# Shaping a nanobody against a DUF6782 domain-containing protein

This site on a DUF6782 domain-containing protein from an unclassified Synechococcus poses a mixed chemical problem. Its strands and helices expose aromatic and aliphatic side chains, with acidic, basic and polar groups close beside them. A binder has to cover the greasy surface without leaving those polar neighbours cut off from both water and a bonding partner.

Target sequence: MSAAAGIALLTLIAQMESAGQTRVLLFDDCPAGLEGFYAPSRNRIGLCRNNHNSDAALTSTLLHEAMHRLQHCRQPELAAQLDVEQRVDALEEEARALQRWSDQDPNTAAAWMRQRLKEQCSDRPRKLSKASLE

Starting nanobody (VHH): EVQLVESGGGLVQPGGSLRLSCTTSTSIFRNFDRGWYRQAPGKQRELVASITSGGSTNYADSMKGRFTISRDNARNTVFLEMNNLTTEDTAVYYCNAYLNRGGFIYFDYWGQGTQVTVSS

Modelled complex:
Amino acid sequence: MSAAAGIALLTLIAQMESAGQTRVLLFDDCPAGLEGFYAPSRNRIGLCRNNHNSDAALTSTLLHEAMHRLQHCRQPELAAQLDVEQRVDALEEEARALQRWSDQDPNTAAAWMRQRLKEQCSDRPRKLSKASLE
Amino acid sequence: EVQLVESGGGLVQPGGSLRLSCTTSTSIFRNFDRGWYRQAPGKQRELVASITSGGSTNYADSMKGRFTISRDNARNTVFLEMNNLTTEDTAVYYCNAYLNRGGFIYFDYWGQGTQVTVSS
């Protein structure tokens, strides 16, 4: 286990990968200003080490991009109730809110994110049949 | 200085072929979707072809059958093979790298363009 005061970045990366069924890649060659990304087509989280100065800052970015992984795992029916631009703004605000929480309490925010990823990105059976929904 | 650099443009006769390349020094764009766009004088920039990081392709209707987009991630390069060119294909051709979430593009990096001129 990492130190009692916090989770080591590599341990947190492994936890996000497992819970989110995704892969985290570390880069030293990102363009200026890019801190990280989530790439849905390949299901990859990228973290730009060359644009961060601490593991705490990388942790904040990791949780931001993990929220985008979570959003990708959600059923799109709920998000489709907003127009496209409102939907994008709301999704980015959600990721920033998690990031602000992480800046104040990274262990609790990380544990919350891990649990949400496990719930929403796990290998699940197909949805219940129409007969059971009424 | 991380840039997308187009090459392979030039002057070609009608019916001819060109292969455009778009190269970058960073490995991050292997995870991005890529595209080729063009802009003729006095016209708006238009999609020519796109290819997702997973390899799925999309073409503007007027380009189907004549143009082929492909990517070589080992060389950080995206290609556009253009065949049976006409004077209407004369334009500056731009490559990009972008991410798409829920149908919305939210990171968008562009090259400087390469001129293609189709003329007798």
């Amino acid at each position: 286990m990492s130190a009692a005061a916090g989770i080591a970045l590599l341990t947190l990366i492994a936890q996000m990968e497992s819970a989110g069924q995704t892969r985290v890649l570390l880069f030293d060659d990102c363009p200026a200003g890019l801190e990280g990304f989530y790439a849905p087509s390949r299901n990859r989280i990228g973290l730009c080490r060359n644009n961060h100065n601490s593991d705490a800052a990388l942790t904040s970015t990791l949780l931001h991009e993990a929220m985008h992984r979570l959003q990708h795992c959600r059923q799109p029916e709920l998000a489709a109730q907003l127009d496209v631009e409102q939907r994008v703004d709301a999704l980015e605000e959600e990721a920033r809110a998690l990031q602000r929480w992480s800046d104040q309490d990274p262990n609790t925010a990380a544990a919350w994110m891990r649990q949400r990823l496990k719930e929403q990105c796990s290998d699940r059976p197909r949805k219940l049949s129409k007969a059971s929904l009424e | 200085e991380v840039q997308l650099v187009e090459s392979g443009g030039g002057l070609v006769q009608p019916g001819g072929s060109l292969r455009l390349s778009c190269t970058t020094s960073t490995s991050i764009f292997r995870n991005f979707d890529r595209g080729w766009y063009r802009q003729a004088p006095g016209k708006q920039r238009e999609l020519v072809a796109s290819i997702t990081s997973g390899g799925s392709t999309n073409y503007a209707d007027s380009m189907k059958g004549r143009f082929t987009i492909s990517r070589d991630n080992a060389r950080n390069t995206v290609f556009l093979e253009m065949n049976n060119l006409t004077t209407e294909d004369t334009a500056v051709y731009y490559c990009n790298a972008y991410l798409n979430r829920g149908g919305f593009i939210y990171f968008d990096y562009w090259g400087q363009g390469t001129q293609v001129t189709v003329s007798s």

All structures and binding outcomes here are computed predictions, and none comes from an experiment. Residues are numbered sequentially along each chain, not by an antibody scheme. Each mutant is made from, and compared with, the parent sequence, meaning the best design up to that point.

## 1. N31K and R101Y

In the N31K/R101Y mutant, predicted recognition of the target is far poorer. In the parent, Asn31 of CDR1 rests on target Phe37, while Arg101 of CDR3 hydrogen-bonds to target His68 and forms a salt bridge with target Glu92. The mutant cannot be placed reliably, so any explanation is inference. Tyrosine cannot supply the positive charge, and lysine may be repelled by nearby target Arg42 and Arg44. Neither substitution is kept.

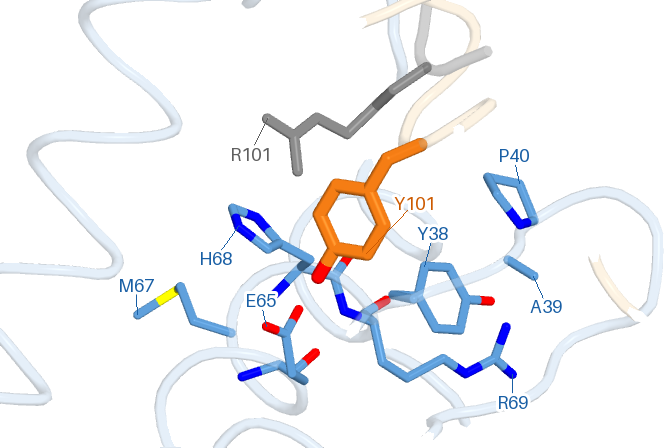
R101Y is laid onto the parent's pose near target Tyr38, Glu65 and His68, with the old side chain gray, the new one orange and target residues blue. Throughout, dashed lines are the polar contacts of just the one model drawn; the text follows the consensus of the predictions, so the two can differ.

## 2. N31T and F104L

According to the structural model, N31T with F104L decreases binding. Thr31 still touches target Phe37 and also reaches target Arg44. In CDR3, Leu104 meets target Val84 and Val88, just as the phenylalanine does. The smaller leucine may cover these helical valines less fully, but the contacts do not reveal which substitution is responsible. The parent stays.

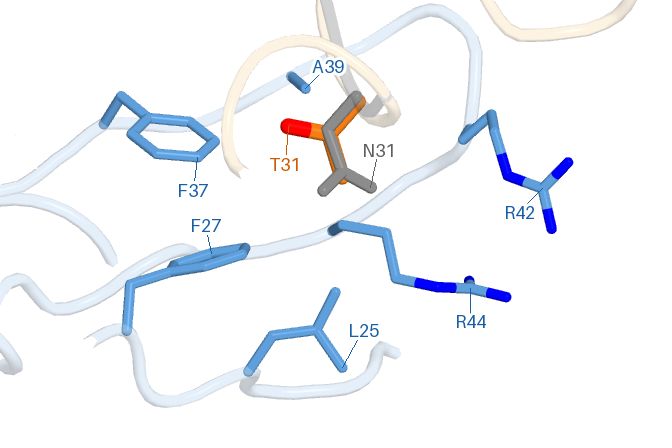
N31T is shown beside target Phe37, Arg42 and Arg44.

## 3. L99Y and F104L

With L99Y and F104L in place, the target is predicted to be engaged far worse than by the parent sequence. Leu99 of CDR3 normally lies against target Phe37 and Ala39, and Phe104 against the target's two valines. No dependable binding arrangement emerges for the mutant. Since F104L also occurs in the previous, milder loss, suspicion falls on a tyrosine too bulky for position 99, though it is not tested alone. Both are dropped.

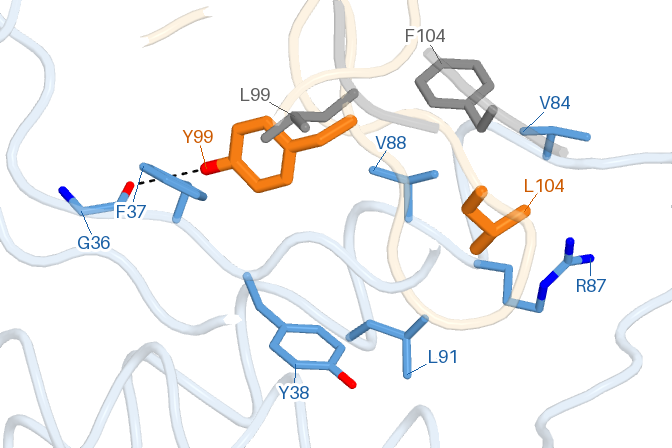
L99Y and F104L are shown with target Phe37, Val84 and Val88.

## 4. G54E and G102W

With G54E and G102W in place, predicted binding rises. The parent's glycines only graze the target, Gly54 of CDR2 at target Ser41 and Gly102 of CDR3 at target Arg87. Glu54 now leans on that serine, and Trp102 spreads across target Gln71, Leu78 and Leu91. Binder Arg101 gives up its hydrogen bond to target His68. Newly buried surface plausibly outweighs that loss, although the credit cannot be divided between the substitutions. Both carry forward.

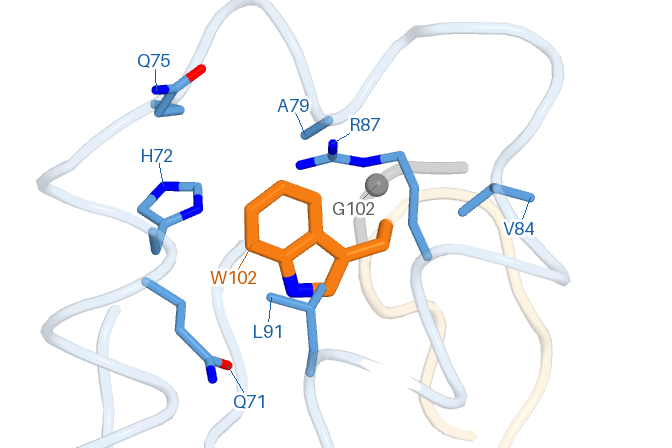
G102W is shown among target Gln71, Arg87 and Leu91.

## 5. T26A and F107P

The change is T26A with F107P, and the modelled hold on the target is about the same. Ala26 in CDR1 lacks the hydroxyl of Thr26 and loses the hydrogen bonds to the side chain and backbone of target Asp29. Pro107 in CDR3 retains little of the phenylalanine's contact with target Leu34. Gains elsewhere may compensate, including hydrogen bonds from binder Asp33 to target Ser41 and from binder Arg101 to target His68. The parent is retained.

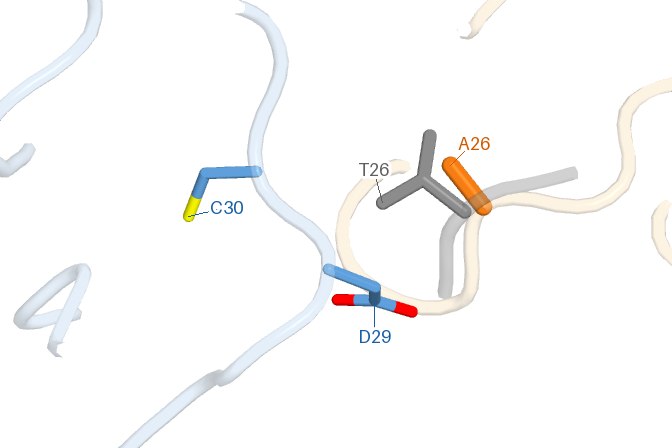
T26A is shown next to target Asp29 and Cys30.

## 6. E54G and F107Y

According to the prediction, the E54G/F107Y mutant binds far worse than the parent sequence. The parent sets Glu54 against target Ser41 and Phe107 against target Leu34, but the mutant's position is too uncertain to read contacts from. Removing the glutamate may cost contact, and the tyrosine hydroxyl may be awkward to bury. The starting design docks with Gly54, which casts some suspicion on the tyrosine without isolating it. Neither is adopted.

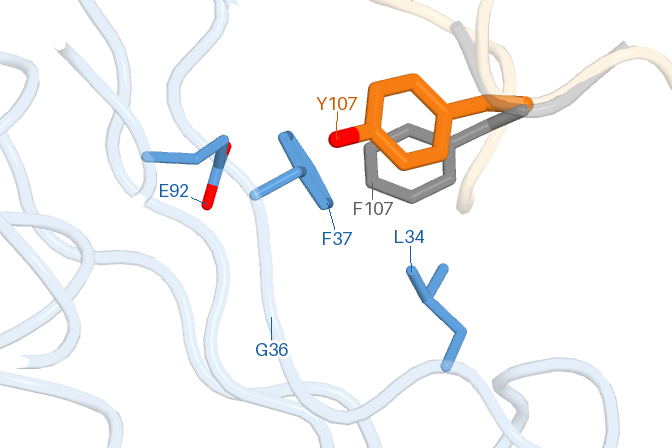
F107Y is laid onto the parent's pose near target Leu34, Phe37 and Glu92.

## 7. Y106H

In the Y106H mutant, computed recognition of the target is better. Tyr106 of CDR3 sits against target Val88, whereas the smaller histidine hardly reaches it. Meanwhile the neighbouring binder residue, Phe107, regains a contact with target Phe37 that it has in the starting design. The gain belongs to this single substitution, perhaps because a smaller ring lets the loop settle onto the target's strand. Giving up a local contact can benefit the interface as a whole. His106 joins the parent sequence.

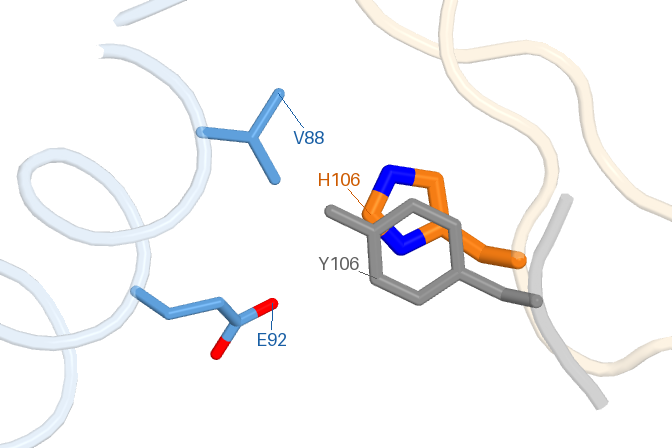
Y106H is shown with target Val88 and Glu92.

## 8. N31E and S53G

According to the structural model, N31E with S53G increases binding. Glu31 keeps the contact with target Phe37, adds target Leu25 and forms a salt bridge with target Arg42. In CDR2, Ser53 lies against that same arginine, whereas Gly53 makes a backbone hydrogen bond to target Ser41.

Elsewhere, binder Ile28 reaches target Phe37 and binder Asp33 bonds to target Ser41, while binder Thr26 loses its bond to the side chain of target Asp29. The substitutions may cooperate, with glycine clearing room for the arginine to meet the glutamate. Both carry forward.

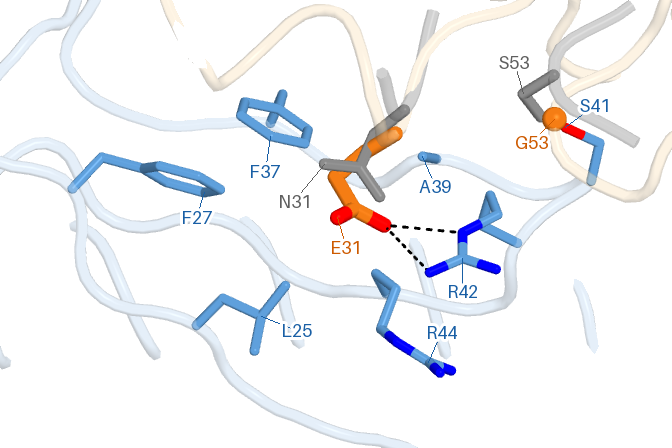
N31E and S53G are shown with target Leu25, Phe37, Ser41 and Arg42.

## 9. L99I and F107G

With L99I and F107G in place, the target is expected to be engaged about as well as by the parent sequence. Ile99 covers target Phe37 and Ala39 as leucine does. Gly107 abandons the ring's contacts with target Leu34 and Phe37, a surprisingly cheap loss. Small rearrangements may offset it, as binder Arg101 bonds to target His68 and binder Trp102 reaches target Ala79, though other contacts lapse. The parent is unchanged.

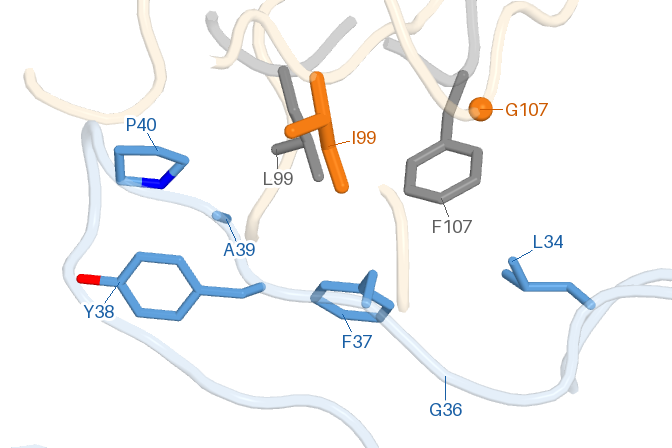
L99I and F107G are shown with target Leu34, Phe37 and Ala39.

## 10. F32L and N100G

With F32L and N100G in place, predicted binding falls. Leu32 in CDR1 still meets target Phe37, and Gly100 in CDR3 loses only a glancing contact with target Pro40. However, the whole binder shifts: its Leu99 leaves target Ala39, and its Arg101 parts from target Pro40 and Glu92. Either the aromatic ring or the asparagine's less flexible backbone may help hold the loops in register. Both substitutions are discarded.

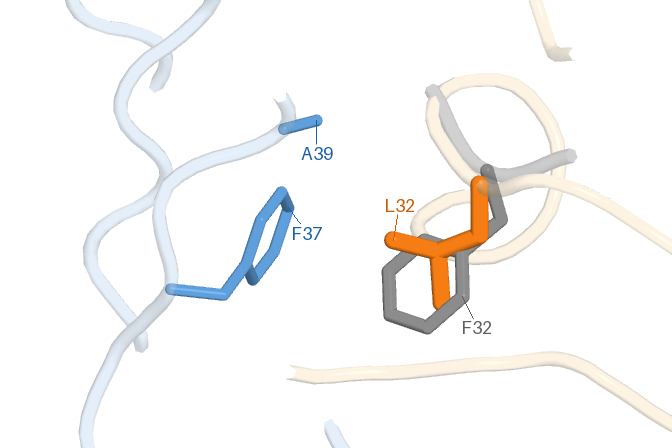
F32L is shown beside target Phe37 and Ala39.

## 11. G53L

The change is G53L, and the modelled hold on the target is looser. Leu53 presses against target Arg42 and forfeits the glycine's backbone hydrogen bond to target Ser41. The salt bridge from binder Glu31 to that arginine disappears, as does the bond from binder Asp33 to that serine. A bulky hydrophobic group seems to disrupt this polar network, so Gly53 stays.

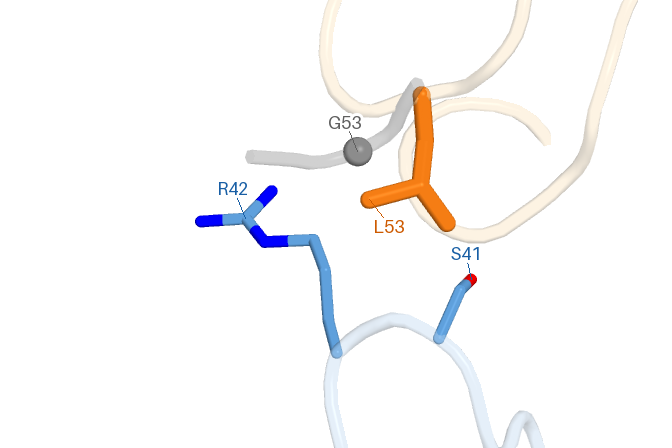
G53L is shown next to target Ser41 and Arg42.

## 12. S27K

According to the prediction, the S27K mutant binds much like the parent sequence. In CDR1, Lys27 keeps the backbone hydrogen bond to target Asp29 but loses the one made by the serine side chain. Binder Thr26 picks up a bond to that aspartate, which may balance the loss. No salt bridge appears, a reminder that nearby opposite charges do not always pair. Ser27 remains.

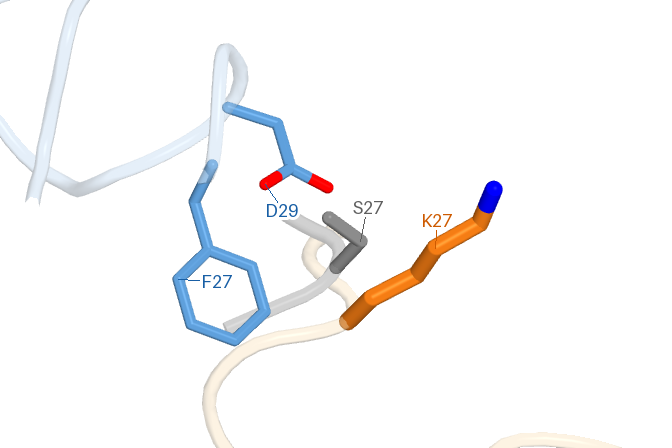
S27K is shown with target Phe27 and Asp29.

## 13. D33N and L99I

In the D33N/L99I mutant, predicted recognition of the target is essentially intact. Asn33 in CDR1 hydrogen-bonds to target Ser41 as aspartate does, suggesting that this contact needs no charge. Ile99 keeps target Phe37 and Ala39 and adds target Tyr38, again behaving as a fair stand-in for leucine. Neither substitution is taken up.

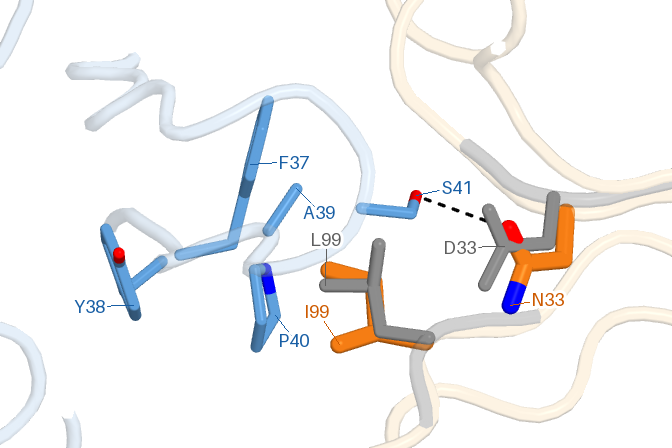
L99I and D33N are shown with target Phe37, Tyr38, Ala39 and Ser41.

## 14. T26S and Y109F

According to the structural model, T26S with Y109F leaves binding largely unaffected. Ser26 preserves threonine's hydrogen bond to the backbone of target Asp29, and Phe109 in CDR3 lies on target Pro31 as tyrosine does. The deleted methyl and hydroxyl therefore look dispensable. Binder Arg101 also loses its salt bridge to target Glu92 with no evident penalty. The parent stands.

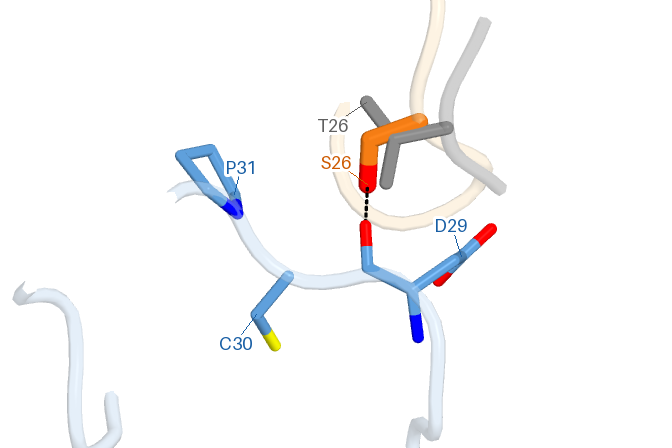
T26S is shown beside target Asp29, Cys30 and Pro31.

## 15. T52S and W102R

With T52S and W102R in place, the target is predicted to be engaged about as well as by the parent sequence. Position 52 in CDR2 only skims target Ser41 with either side chain. Arg102 trades the tryptophan's contacts with target Gln71, Arg87 and Leu91 for a hydrogen bond to the backbone of that glutamine, and binder Arg101 again bonds to target His68. Polar contacts can apparently replace the indole's broad coverage here. Neither substitution is kept.

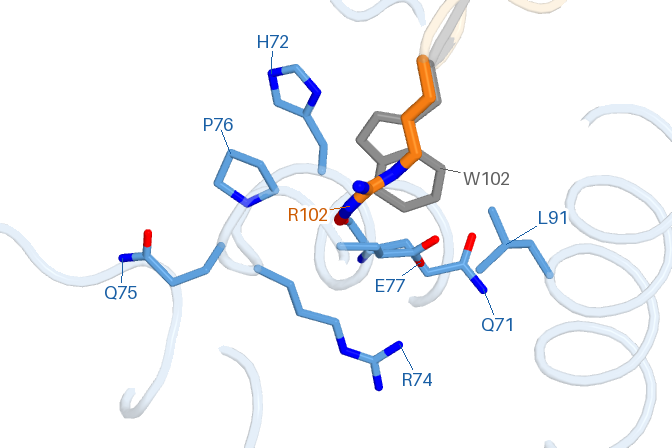
W102R is shown among target Gln71, His72 and Leu91.

## What the predictions favor

The best design overall is mutant 8, which carries N31E, S53G, G54E, G102W and Y106H. It is predicted to bind far better than the starting nanobody, and its interface is modelled with confidence.

Final sequence: EVQLVESGGGLVQPGGSLRLSCTTSTSIFREFDRGWYRQAPGKQRELVASITGEGSTNYADSMKGRFTISRDNARNTVFLEMNNLTTEDTAVYYCNAYLNRWGFIHFDYWGQGTQVTVSS

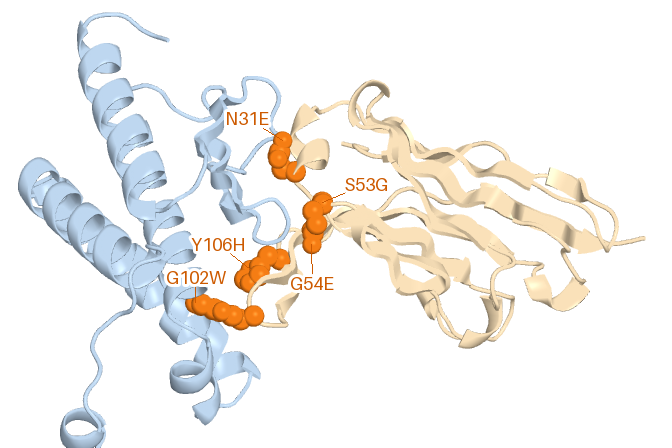
The whole final complex is shown with the target pale blue, the binder pale orange and the side chains that differ from the start as orange spheres.

The predictions favor a hydrophobic cluster around target Phe37, built from binder Ile28, Phe32, Leu99 and Phe107. Position 99 accepts leucine or isoleucine, phenylalanine is the safer choice at 32, and the ring at 107 can be spared. On the target's helices, binder Phe104 covers the two valines, and a large residue at 102, tryptophan or arginine, reaches target Gln71. Histidine is preferred to tyrosine at binder position 106.

Around target Ser41 and Arg42, the favored binder combination is glutamate at 31, aspartate or asparagine at 33, and glycine at 53. Binder Glu54 arrives with a predicted gain, but its own contribution is unresolved. Binder positions 26, 27 and 109, which face target Asp29 and Pro31, tolerate the substitutions tried.

The clearest thing to avoid is a bulky hydrophobic residue such as leucine at binder position 53. Lysine or threonine at 31, leucine at 32 or 104, glycine at 100, a return to glycine at 54, and tyrosine at 99, 101 or 107 also deserve caution, although each accompanies a predicted loss only as part of a pair.